# A helical minibinder against a Streptomyces DUF6416 domain-containing protein

Target sequence: MGKPDGQELPFLLEDSAPAWARHSGGPGHDGPDWEATDLDRAVAYYEALSPTARMIFDHLRATPGRRVSCDELVRRFGLNPDGTKNNPNVVAGHMNTTGRARKESGRRYPFFWWAGKDGVGATYAVRRSVAEIFESALKA

Starting binder sequence: MIKEAYEEFKKIMEELGKILDIMKATKDPYYDKFAQITVDILMYYGDELHDALIEEEEKEAKKQ

Structure prediction before any mutation:
Amino acid sequence: MGKPDGQELPFLLEDSAPAWARHSGGPGHDGPDWEATDLDRAVAYYEALSPTARMIFDHLRATPGRRVSCDELVRRFGLNPDGTKNNPNVVAGHMNTTGRARKESGRRYPFFWWAGKDGVGATYAVRRSVAEIFESALKA
Amino acid sequence: MIKEAYEEFKKIMEELGKILDIMKATKDPYYDKFAQITVDILMYYGDELHDALIEEEEKEAKKQ
């Protein structure tokens, strides 16, 4: 049996962690960074997301700083019910539908991703500061 | 047509994912690199193609 202790819990990255600068993202990850006053921009981003991309984003922002694996996302949201597909590709397929949302927001993507290694697929995370912006925007 | 191109793009990427799963199951030492390449393709080029699709659909809707 696997242990559910702290060794299996994801490491939480503080916003100052150097890992954020080492993300794997491409051009959309170079845009203007999110600011605390971007509440309208956060609504624009959120409303433009597909339903599945929105569920993934909600999960990422609920535990800010946690790098979430594709296996966890597939398992949590039933994204590969037959088990016949490659989980990193399945998740990336949903994430490739967020470009319009990013453009509507006028900011860089609010999430980061890192290429997989050691047999673990790509991972995704949202910084705490960005998660707070979205929480404030969506409460209003 | 962009819609057909996007659907074919998704189908091709799905087939590559099946190959990647074989590489993962056989512990191919290049699995991480090829998986990274396919994710890069989906995140970069899939995003641009999807955005082009949405933009074309919006223009068609405005014509009537």

The site on this DUF6416 domain-containing protein centred on a helical stretch from P88 to K103 and on strands bearing W113 and Y124. Target loops bordered it around G25, from T84 to N86, and from G116 to G121. The binder was a 64-residue chain with two helices.

All structures and effects on binding described here were predicted by computation, and none was measured. Each variant was compared with the template, meaning the best design up to that point, and every substitution was in the binder.

## Facing the target helix

The first variant combined D47A and H50G in helix 2. The starting design could not be placed reliably on the target, so neither original residue had assignable contacts. This variant was a far better predicted binder and became the template. A47 lay in light contact with target N96, G99 and Y109, while G50 had no consistent partner. A small, uncharged side chain may have fitted where aspartate would have had to shed water, but the shares of the two substitutions could not be separated.

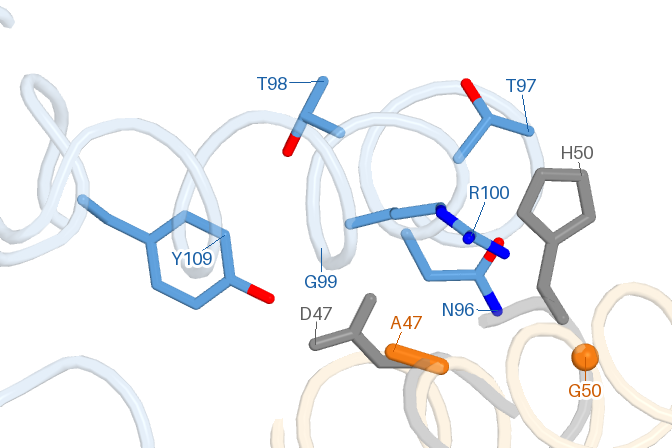
D47A and H50G near target N96, G99, R100 and Y109, with old side chains in gray, new ones in orange and target residues in blue. Throughout, dashed lines are the polar contacts of just the one model drawn; the text goes by what most predictions agree on, which may be fewer bonds.

E14Q and G46S altered two marginal contacts: binder E14 grazed target N89, and G46 grazed target N96. The pair was computed to be unfavorable and was not kept. Q14 still grazed N89, whereas S46 rested against N96 and hydrogen-bonded to its backbone. Elsewhere, binder Y44 lost its packing against target G26. The added bond evidently did not guarantee a gain, perhaps because the serine took up room between the chains.

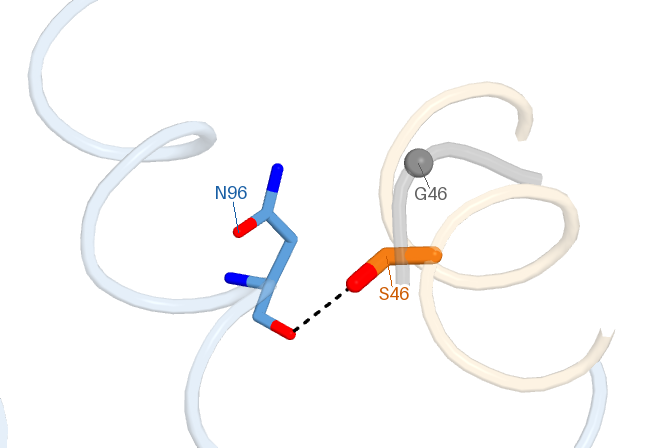
G46S beside target N96.

## The glycine-rich loop and its neighboring strands

Y31W enlarged an aromatic residue of helix 2 that had lain against target G119 and G121. The variant was expected to be a much weaker binder, and tyrosine stayed. No dependable arrangement of the complex emerged. Glycines leave the backbone exposed for a flat ring to cover, and the larger indole may have been too bulky for this patch.

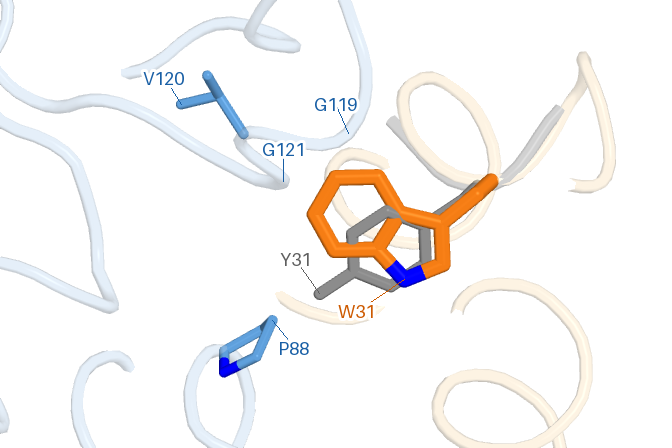
Y31W laid onto the earlier design's pose, with target P88, G119, V120 and G121.

Q36I was paired with E55H. Binder Q36 had packed against target W114 and A115 and hydrogen-bonded to S24 and the A115 backbone, while E55 only brushed target R100. The result was a far poorer predicted binder, which left the template unchanged. The binder shifted, with I36 lying against target G116 and K117 and H55 finding no regular partner. In helix 1, L20, D21 and K24 gained contacts with target N89, K85 and G83, respectively, but L20 and D21 lost theirs with target N86, and the M13 backbone lost its bond to N89. An isoleucine side chain cannot form glutamine's hydrogen bonds, which may have let the binder slip, although Q36I was not tested alone.

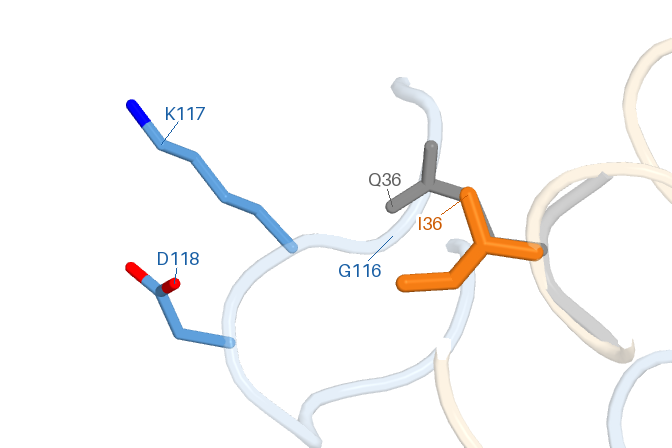
Q36I with target G116, K117 and D118, the old binder laid onto the new pose.

Another variant carried D32K and E55I. Binder D32 had nestled against target G116, K117 and G119, hydrogen-bonding to the backbone from D118 through G121; E55 had its faint contact with target R100. These substitutions were computed to be strongly unfavorable and were dropped. The binder no longer had a well-defined position. A loop can cradle a carboxylate with its backbone NH groups, and lysine, being longer and positive, would probably not fit such a cradle.

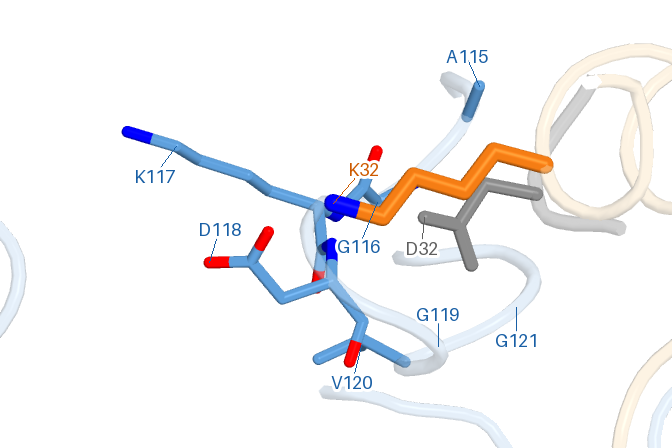
D32K laid onto the earlier design's pose, with target A115 through G121.

D32I and Q36M together replaced the aspartate bonded to that target loop and the glutamine bonded to target S24 and A115. A much weaker binder was expected, so the template stood. No reliable complex was obtained. Both new side chains were hydrophobic, and either could have left polar groups on the target without partners.

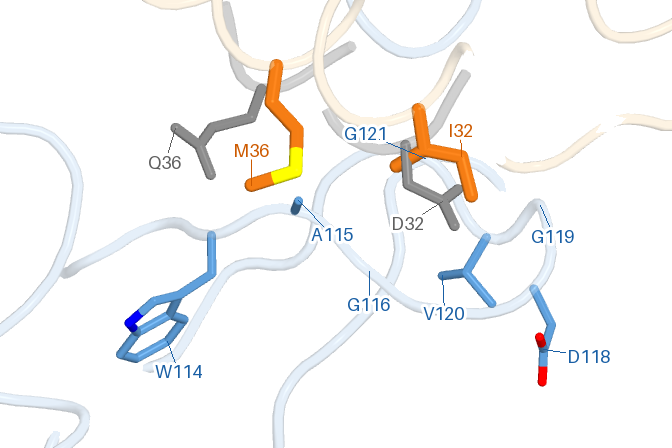
D32I and Q36M laid onto the earlier design's pose, with target W114, A115, G116 and D118 through G121.

D32Q changed the same loop-binding aspartate, this time alongside A35E, at an alanine that had sat against target P88 and G121. This was a far poorer predicted binder and was set aside. Its placement on the target was uncertain. Glutamine can accept hydrogen bonds but is longer than aspartate and uncharged, while glutamate brought bulk and charge to a space occupied by a methyl group. Either might have accounted for the result.

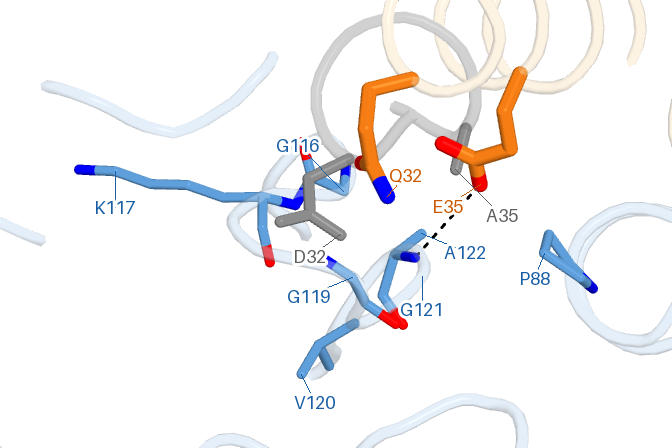
D32Q and A35E near target P88, G116, K117 and G119 through A122.

V39E introduced a carboxylate where binder V39 had packed against target A92, W113 and Y124. The substitution was computed to be highly unfavorable, and valine was retained. The variant lacked a trustworthy binding mode, plausibly because burying a charge against a methyl group and aromatic rings costs hydration and returns little.

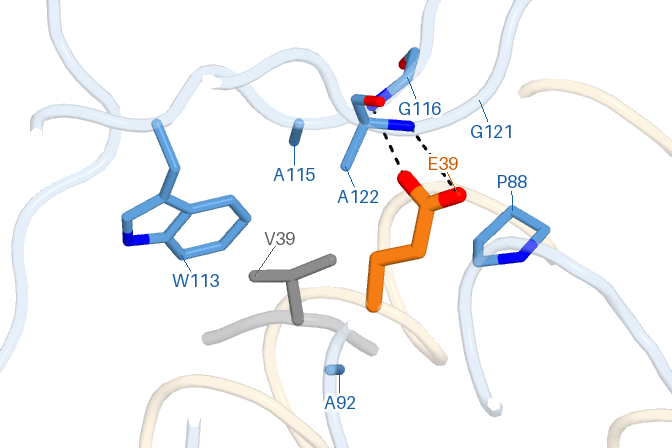
V39E among target P88, A92, W113, A115 and A122.

M13Q and A35Q involved both helices. Binder M13 had hydrogen-bonded through its backbone to target N89, and A35 had fitted against target P88 and G121. The variant was expected to bind far more weakly and was not carried forward. It could not be positioned with confidence. As with A35E, crowding at position 35 was a reasonable explanation, but both larger residues came with a second substitution, and losing methionine might also have disturbed the binder's own packing.

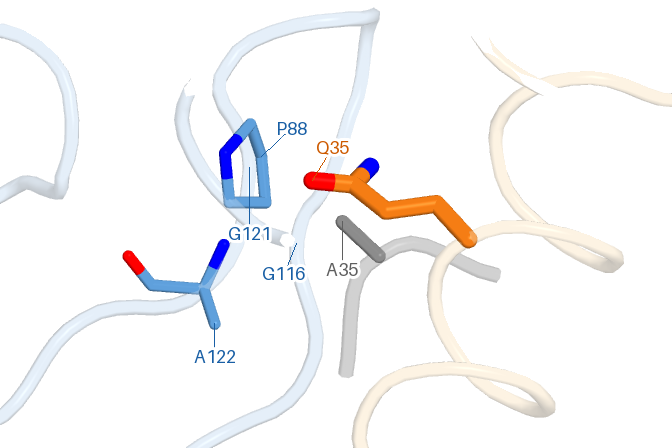
A35Q with target P88, G116, G121 and A122.

## The loops around target N86 and G119

L20H replaced a helix 1 leucine that had rested on target N86. It gave a poorer predicted binder, and leucine remained. H20 only skimmed target N86 and N89, and binder L42 lost its packing against N89. The flat, more polar imidazole probably filled this space less well than the branched aliphatic side chain.

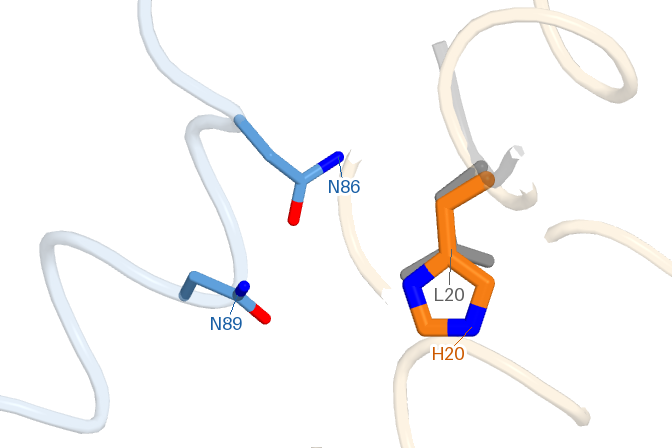
L20H beside target N86 and N89.

Next to it, D21N changed an aspartate that had both packed against and hydrogen-bonded to target N86. The variant was expected to be a stronger binder and became the template. N21 preserved those contacts and added hydrogen bonds to the backbone of target T84 and K85. Binder Y31 also gained a bond to N86, although V39 and Y44 lost packing against target Y124 and G26, respectively. Asparagine is nearly the same shape as aspartate, but its amide can donate hydrogen bonds to backbone carbonyls, which likely suited this loop.

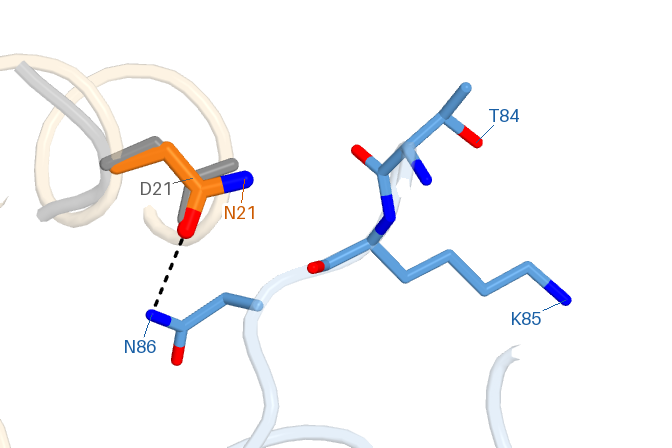
D21N with target T84, K85 and N86.

On this template, D32I was made alone, at the aspartate held by the backbone of target D118 through G121. It was computed to be very unfavorable and was discarded. No convincing complex remained. Here the loss could be assigned to position 32 itself, most likely because a hydrocarbon side chain offered the loop no hydrogen-bond acceptor.

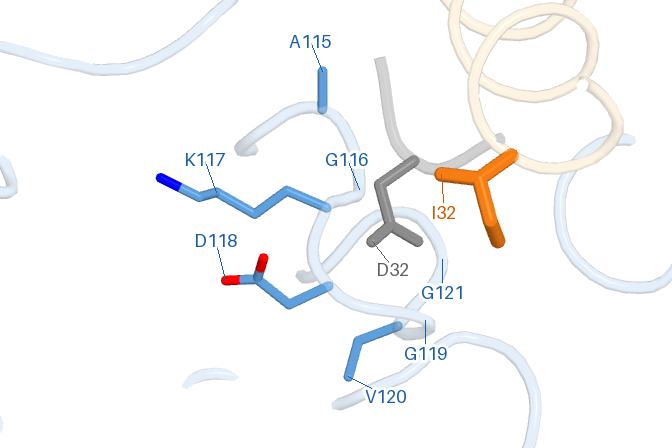
D32I with target A115 through G121.

D32T and E48D changed that aspartate together with a binder glutamate that had formed a salt bridge with target K103. The pair made a much poorer predicted binder, and neither was adopted. The binding geometry was unresolved. Threonine's hydroxyl was probably an inadequate stand-in for a carboxylate, in keeping with the other replacements of D32, though the shorter acid at position 48 may also have struggled to reach K103.

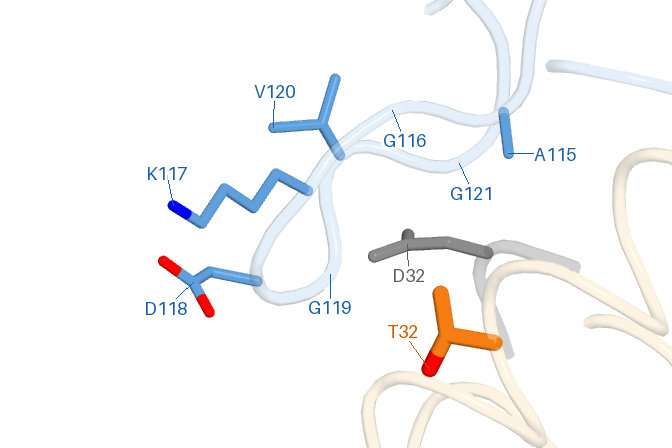
D32T laid onto the earlier design's pose, with target A115 through G121.

K24N exchanged a helix 1 lysine that had formed a salt bridge with target D71. With this substitution the design was expected to be a far weaker binder, so lysine was kept. The variant had no reliable placement. Asparagine lacks both the reach and the positive charge of lysine, suggesting that the ion pair helped to secure this edge of the interface.

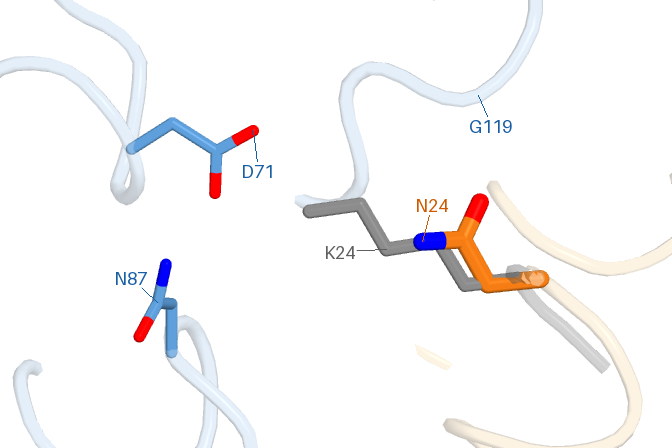
K24N laid onto the earlier design's pose, with target D71, N87 and G119.

## Along the target helix from N89 to K103

L42H replaced a helix 2 leucine that had packed against target N89 and A92, with its backbone hydrogen-bonded to target N96. The substitution was computed to be favorable and entered the template. H42 hydrogen-bonded to N89 and N96 while packing against A92 and N96. Binder V39 regained target Y124 and D51 came against target K103, whereas N21 lost its bond to the target K85 backbone and the M43 backbone lost its bond to target Y109. Imidazole can both donate and accept hydrogen bonds, so it probably matched a surface flanked by asparagines better than leucine did.

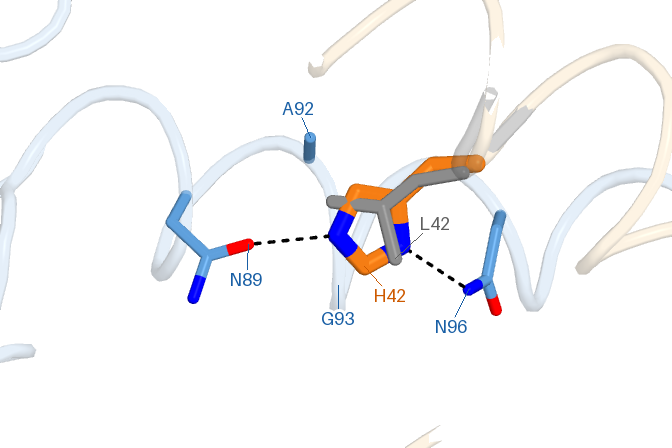
L42H with target N89, A92, G93 and N96.

A47L enlarged the binder alanine that by now packed against target N96. A far poorer predicted binder resulted, and alanine stayed. L47 lay against target P27 instead. Binder Y6 gained a hydrogen bond to N96, but M43 lost its packing on N96, Y44 its packing on target W113, and E48 its salt bridge to target K103. Leucine may have wedged this stretch of helix away from the target. Together with the starting aspartate, it suggested that position 47 had room for only a small side chain.

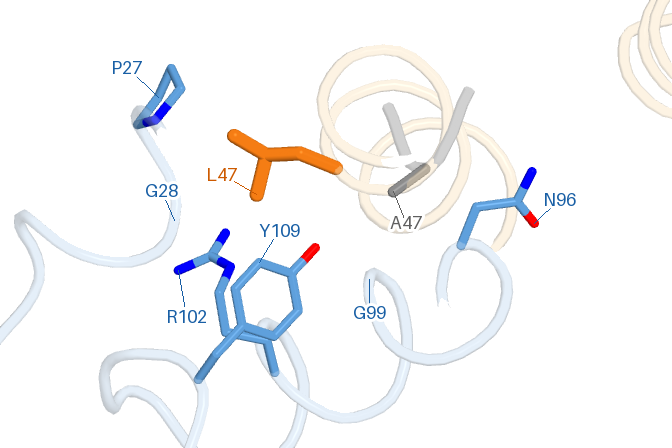
A47L among target P27, G28, N96, G99, R102 and Y109.

V39L added a methylene group to the binder residue seated on target A92, W113 and Y124. This variant was expected to be a much weaker binder and did not replace the template. L39 touched the same residues, and binder T38 lost its packing against target N89. These contacts did not explain so large an effect, although a close steric fit around valine was one possibility.

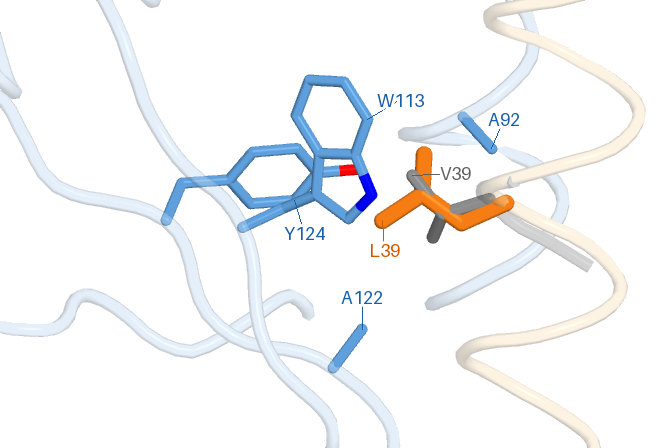
V39L with target A92, W113, A122 and Y124.

G50H and E55R lay farther along helix 2, where G50 had no lasting contact and E55 just reached target R100. Together they produced a better predicted binder, which became the template. H50 packed against target T97, while R55 sat near the like charge of target K103. The bonds from binder N21 to the target K85 backbone and from the M43 backbone to target Y109 returned. Added packing may have outweighed some repulsion, but neither substitution was isolated. Since histidine was the starting residue at position 50, the result also hinted that removing it had not been essential in the first variant.

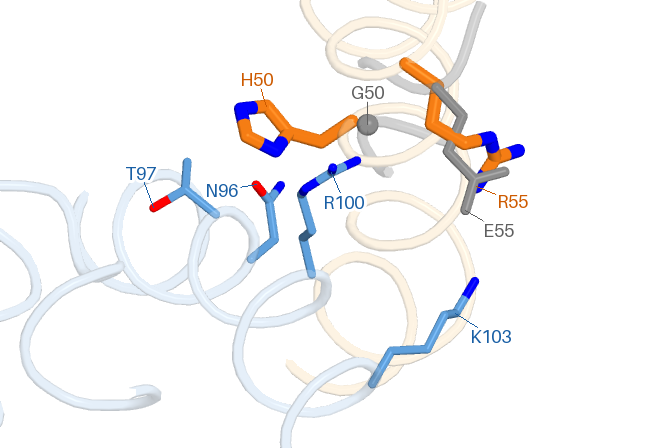
G50H and E55R with target N96, T97, R100 and K103.

## The interface as a whole

That variant ranked highest in the series. It differed from the start by D21N, L42H, D47A and E55R, had a confidently modelled interface, and was a far better predicted binder.

Final binder sequence: MIKEAYEEFKKIMEELGKILNIMKATKDPYYDKFAQITVDIHMYYGAELHDALIREEEKEAKKQ

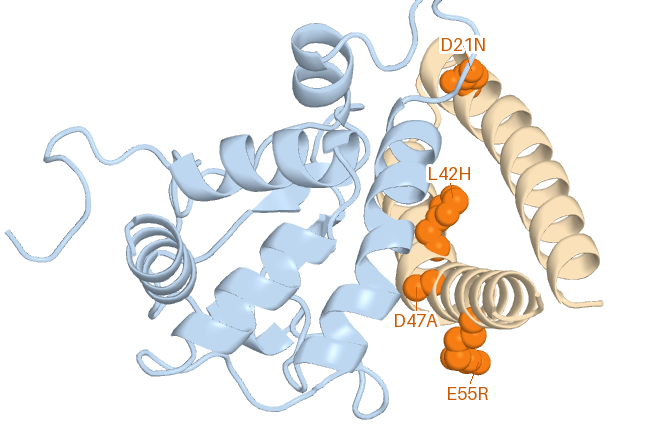
The whole final complex, with the target in pale blue, the binder in pale orange and the side chains that differ from the start as orange spheres.

The predictions favored a binder whose second helix carried most of the interface. At the target's glycine-rich loop, they favored aspartate at binder position 32 to engage the backbone, with tyrosine at 31 and, less certainly, alanine at 35 and glutamine at 36. Farther along, they favored compact valine at 39 against the target's aromatic residues, hydrogen-bonding histidine at 42 between target N89 and N96, and small alanine at 47. On helix 1, the preferred set was aliphatic L20, an amide at 21 for the target loop from T84 to N86, and a long cation at 24 for target D71.

In the final model, binder M43 also packed broadly between the target helix and W113, and the acids E48, D51 and E58 paired with the basic patch of target R100 and K103, although none of these was varied alone. The predictions argued against replacing the D32 carboxylate or the K24 charge, placing a charge at 39 or histidine at 20, and adding bulk at 31, 39, 47 and probably 35.